Side-chain changes in a minibinder against a YciI-like protein

The target is a YciI-like protein from Alteromonadales.

Target sequence: MLVQFNCIDHPSSMQNIRLEHLGAHLAWVEENMANICVAGPLKDNGEIVGSLYVLATEGIDEAKAILFSDPYYLANIWQTVTIHEFNAYAGNWVGGKNWPT

Starting minibinder sequence: NLRIRRLVARLRRLQAAGELTPNQVEQLVELYMAAFANARSKAEEREVVASMRRVLGEFGYGEEFARYLDALQKRANQ

All structures and binding effects described here come from computation, not from measurement.

The first step is E26I, in helix 2 of the binder, and with it the design is predicted to be a better binder. Glu26 only grazes the target's Leu22 and Ile48, whereas Ile26 rests against target Leu19. The gain plausibly comes from replacing a carboxylate, which is costly to strip of water, with a branched hydrocarbon that fits among these nonpolar neighbors. The change is carried forward into the parent sequence, the best design so far, on which each new variant is built and against which it is judged.

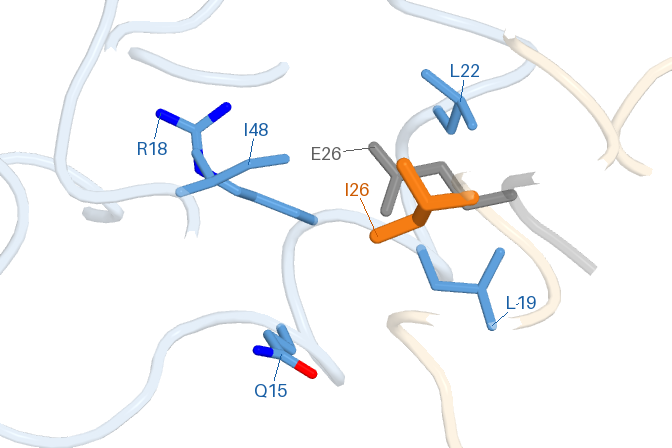
The E26I change beside target Leu19, Leu22 and Ile48, with the old side chain in gray, the new one in orange and target residues in blue. The close-ups each come from a single predicted structure, whose polar contacts are dashed; the text counts only contacts that most of the models share.

In terms of predicted binding, E64H in helix 4 is neither a gain nor a loss. The binder's Glu64 lies against target His21 and Gly23 and hydrogen bonds to the backbone of Gly23 and Ala24. His64 instead touches target Glu20 and forms a hydrogen bond with it. One set of interactions appears to compensate for the other, and the parent sequence keeps Glu64.

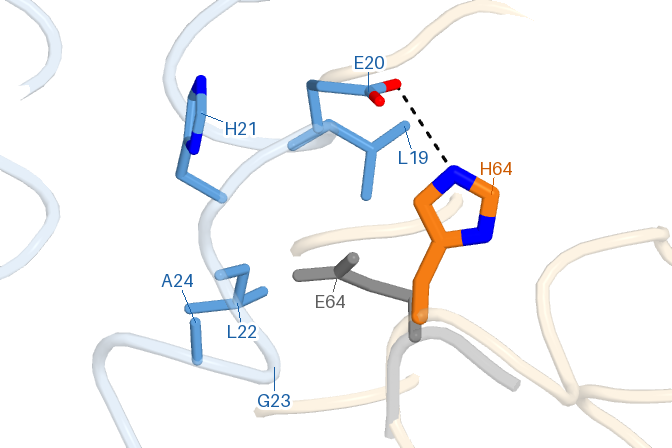
The E64H change with target Glu20, His21, Gly23 and Ala24.

For E64Y, the predicted result is weaker binding. Tyr64 leans on target Glu20 but replaces none of the glutamate's hydrogen bonds to the backbone. Nearby, the binder's Phe65 picks up target Leu19 and its Tyr68 picks up target Gly23, while its Ala71 parts from target Glu30. The added packing seemingly fails to pay for the lost polar interactions, and the change is set aside.

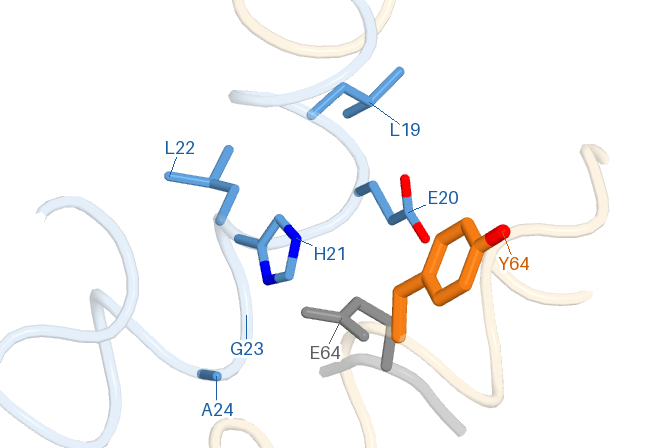
The E64Y change beside the target segment from Leu19 to Ala24.

The prediction for F65R is a large loss of binding. In the parent sequence, the ring of Phe65 covers target Leu22 and Gly23, where the lack of a glycine side chain lets it approach the helix closely. The arginine variant cannot be placed reliably on the target, so its contacts are unknown. A reasonable inference is that a flexible, charged group is a poor substitute for a flat nonpolar ring here. Phe65 stays.

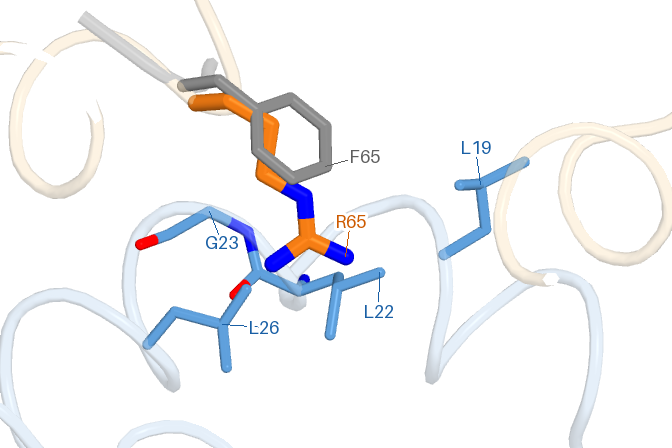
The F65R variant laid onto the pose of the parent sequence, with target Leu19, Leu22, Gly23 and Leu26.

The next step, Y68T, has a strongly unfavorable computed effect. The binder's Tyr68 spans target Leu26, Ala27 and Glu30. Of these, the smaller Thr68 retains only Leu26, although it adds a hydrogen bond to the backbone of target Gly23. Meanwhile the binder's Glu64 loses its packing against Gly23 and its hydrogen bonds to the Gly23 and Ala24 backbone. The penalty may therefore reflect both reduced coverage and a hydroxyl group that disturbs a neighbor's interactions. The change is not kept.

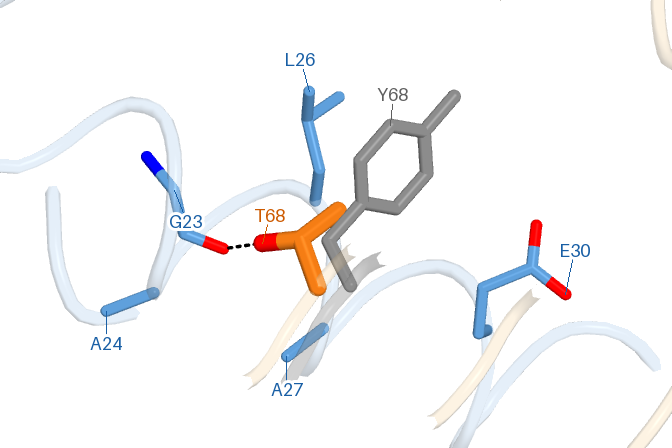
The Y68T change with target Gly23, Ala24, Leu26, Ala27 and Glu30.

With F65I installed, the design is expected to be a far poorer binder. As with arginine, no dependable model of the complex emerges to show what replaces the ring's contacts with target Leu22 and Gly23. Since isoleucine is nonpolar, hydrophobicity alone seems insufficient at this position, and the size or flatness of the ring probably matters. The parent sequence again retains Phe65.

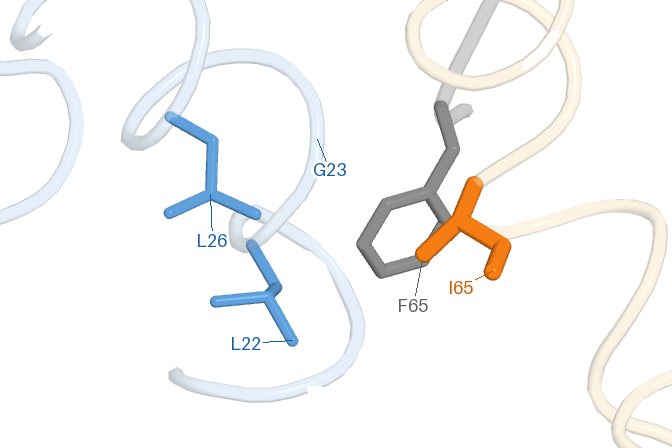
The F65I change with target Leu22, Gly23 and Leu26.

In modelled binding, E64N is an improvement over the parent sequence. The glutamate's contacts with target His21, Gly23 and Ala24 give way to a hydrogen bond from Asn64 to the backbone of target Glu20. A short, neutral amide can donate a hydrogen bond as well as accept one, and it may meet this stretch of backbone with little strain. Removing the negative charge is unlikely to be the whole explanation, because histidine and tyrosine bring no gain. Asn64 joins Ile26 in the parent sequence.

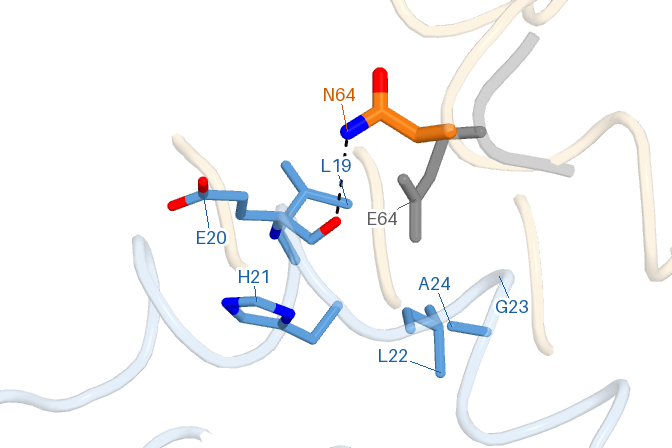
The E64N change with target Glu20, His21, Gly23 and Ala24.

For A71I, farther along helix 4, the predicted result is stronger binding. In the current parent sequence, Ala71 makes no persistent contact with the target, whereas Ile71 reaches target Ala27 and Glu30. The larger side chain presumably fills space that alanine leaves open. Even a glutamate offers nonpolar surface for such packing, through the methylene groups beneath its charged tip. Ile71 is carried forward.

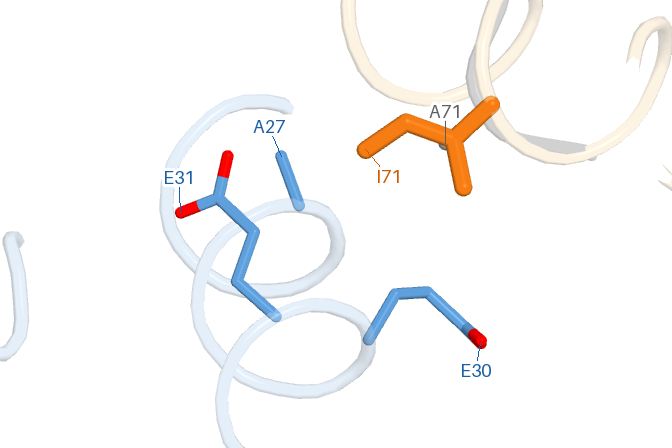
The A71I change with target Ala27, Glu30 and Glu31.

The prediction for Y68V is essentially no change in binding. The binder's Tyr68 now contacts target Gly23, Leu26, Ala27 and Glu30, and valine preserves all but Glu30. Valine is close in shape to the poorly tolerated threonine, which suggests that nonpolar character matters more than size here. The comparison is imperfect, however, because the parent sequence has since acquired Asn64 and Ile71, and either could cushion the loss of the ring. Tyr68 is retained.

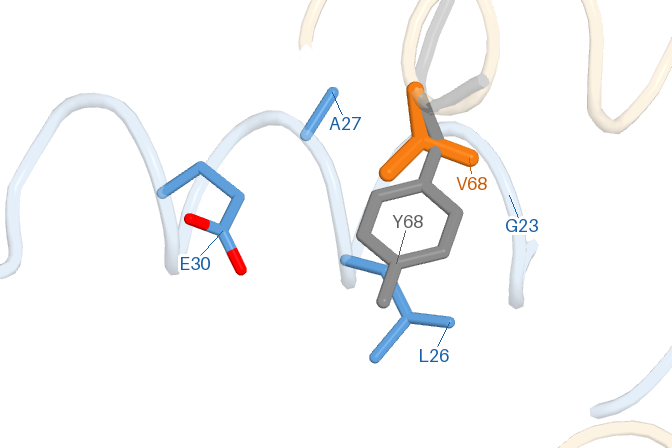
The Y68V change with target Gly23, Leu26, Ala27 and Glu30.

The step N64Q has an unfavorable effect on computed binding. Asn64 hydrogen bonds to the backbone of target Glu20, while Gln64 merely brushes target Leu19, Glu20, Gly23 and Ala24. Contacts also disappear between binder Ile26 and target Leu22, and between binder Phe65 and target Leu19. The amide is the same in both residues, so the extra methylene probably carries it out of bonding position. The parent sequence keeps Asn64.

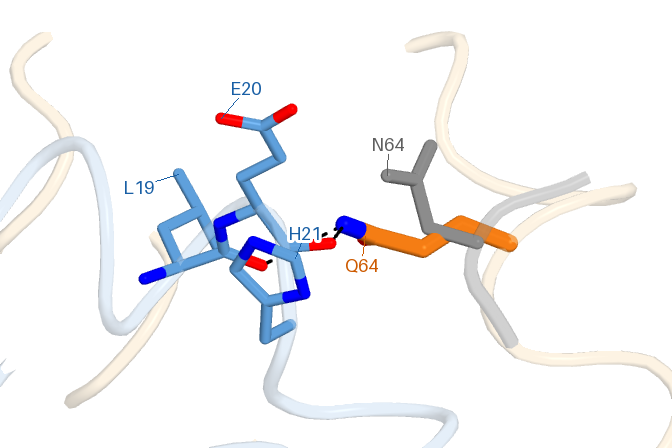
The N64Q change with target Leu19, Glu20 and His21.

With L72M in place, the design is predicted to be an equivalent binder. Its Leu72 makes only glancing contact with target Glu30, and the longer methionine settles against that residue. The closer contact brings no evident benefit, perhaps because it is offset by the cost of ordering a flexible side chain. Leu72 remains.

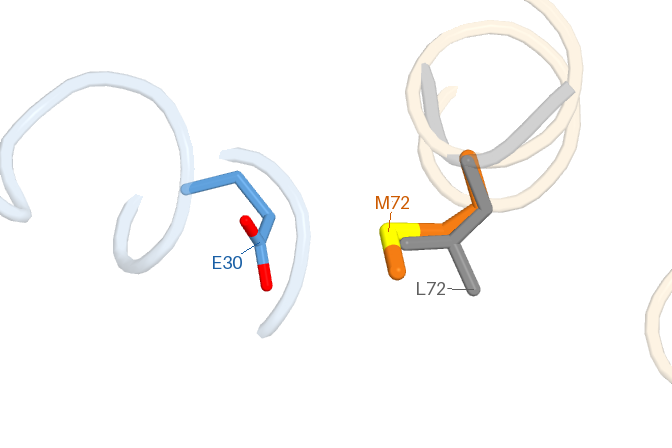
The L72M change beside target Glu30.

In terms of expected binding, R67N is level with the parent sequence. The binder's Arg67 lies across target Ala27 and forms a salt bridge with target Glu31, while Asn67 has no lasting contact with the target. Salt bridges at a protein surface often contribute little overall, since water solvates the separated charges well, and that may be the case here. The change is not carried forward.

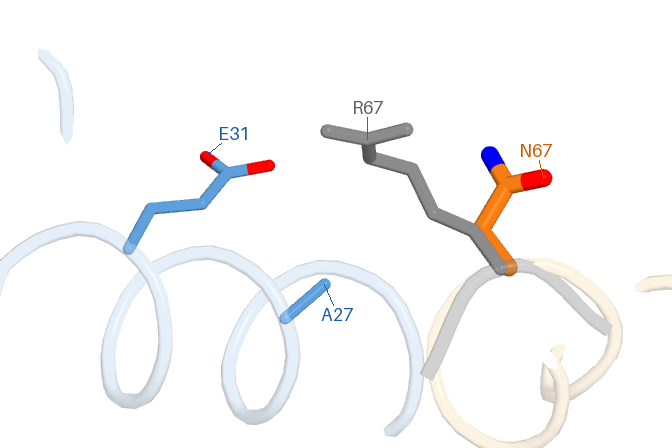
The R67N change with target Ala27 and Glu31.

For I26R, the expected result is unchanged binding. The binder's Ile26, which by now touches both Leu19 and Leu22 of the target, is replaced by an arginine that lies against target Ile48. The binder's Phe65 also loses contact with Leu19. The long arginine side chain may recover at Ile48 what is given up at the leucines, so the position need not be strictly nonpolar. Ile26 stays.

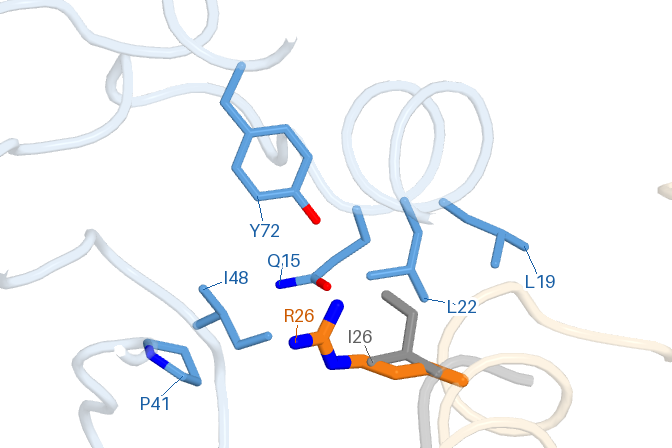
The I26R change with target Leu19, Leu22 and Ile48.

The prediction for Y68F is no appreciable change in binding. Phe68 covers the same target residues as the tyrosine, namely Gly23, Leu26, Ala27 and Glu30. Only the hydroxyl is removed, so this group appears dispensable, in keeping with a position that works through nonpolar packing. The parent sequence keeps Tyr68.

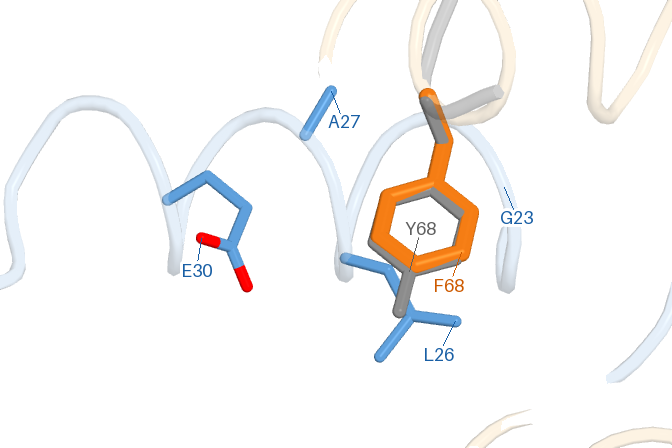
The Y68F change with target Gly23, Leu26, Ala27 and Glu30.

The step R75K has a neutral computed effect. The binder's Arg75 both rests against target Glu30 and forms a salt bridge with it, and Lys75 keeps the salt bridge without the packing. Either cation seems adequate, although this comparison does not test whether the charge itself is needed. Arg75 is retained.

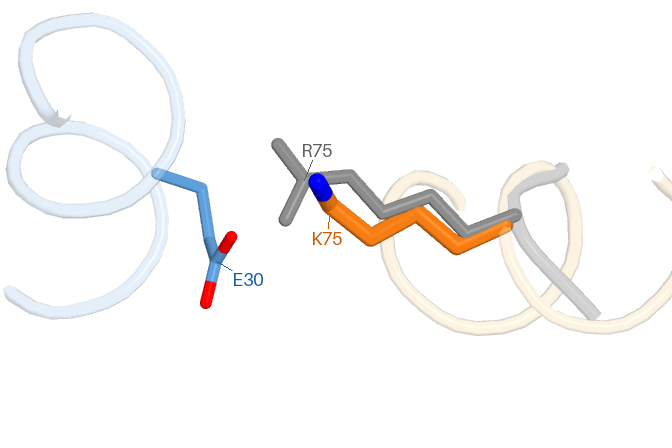
The R75K change beside target Glu30.

With I26L installed, the design is expected to be a poorer binder. Ile26 sits against target Leu19 and Leu22, but Leu26 only skims these residues and Ile48, and the binder's Phe65 again parts from Leu19. That last loss also occurs with the tolerated arginine, so it is unlikely to explain the result alone. More probably, moving the branch point outward spoils the fit to the target leucines without securing Ile48 in exchange. The change is set aside.

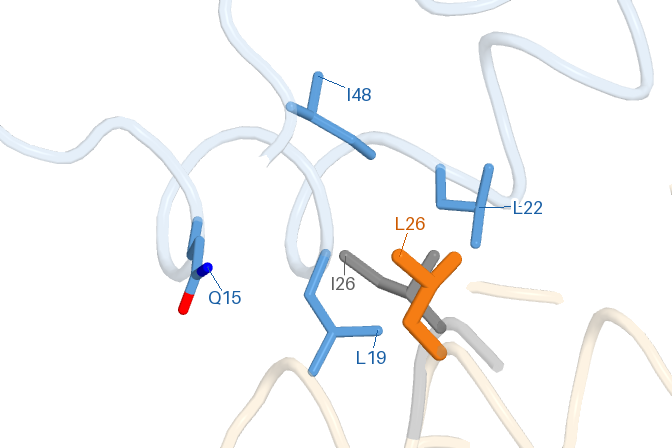
The I26L change with target Gln15, Leu19, Leu22 and Ile48.

The best design of the series carries E26I, E64N and A71I, and it is predicted to bind far better than the starting design, with a confidently modelled interface.

Final minibinder sequence: NLRIRRLVARLRRLQAAGELTPNQVIQLVELYMAAFANARSKAEEREVVASMRRVLGEFGYGENFARYLDILQKRANQ

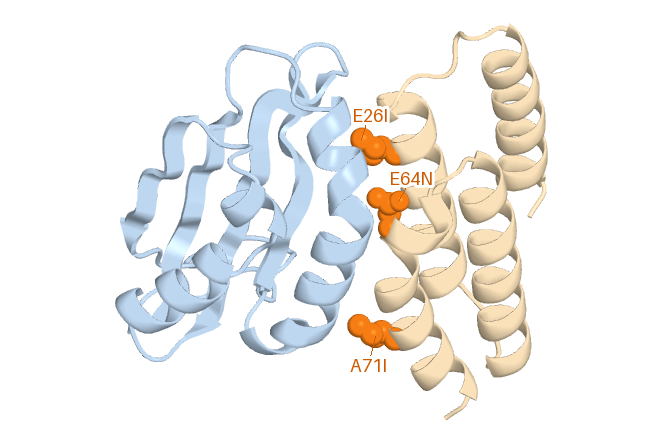
The whole final complex, with the target in pale blue, the binder in pale orange and the side chains introduced by E26I, E64N and A71I as orange spheres.

The predictions favor a binder that covers the target's helical surface at Leu19, Leu22, Gly23, Leu26 and Ala27 with well-fitted nonpolar side chains. Binder position 65 appears to need its phenylalanine ring over Leu19, Leu22 and Gly23. Position 68 accepts tyrosine, phenylalanine or valine, and position 71 does better with isoleucine than with alanine. Position 26 favors isoleucine, with arginine a comparable alternative, while position 64 favors asparagine, whose short amide bonds to the backbone of target Glu20. The binder's Pro22, Asn23, Val25, Val29, Met33 and Tyr61 also contact the target, but their preferences are untested.

Charge pairing with the target's Glu30 and Glu31 looks more forgiving, since binder position 75 takes either lysine or arginine and the salt bridge from position 67 can be lost at no clear predicted cost. The predictions weigh most heavily against arginine or isoleucine at 65 and, in the background tested, threonine at 68. They also disfavor glutamate or leucine at 26 and tyrosine or glutamine at 64, so even a chemically conservative change can weaken modelled binding when it alters a side chain's reach or branching.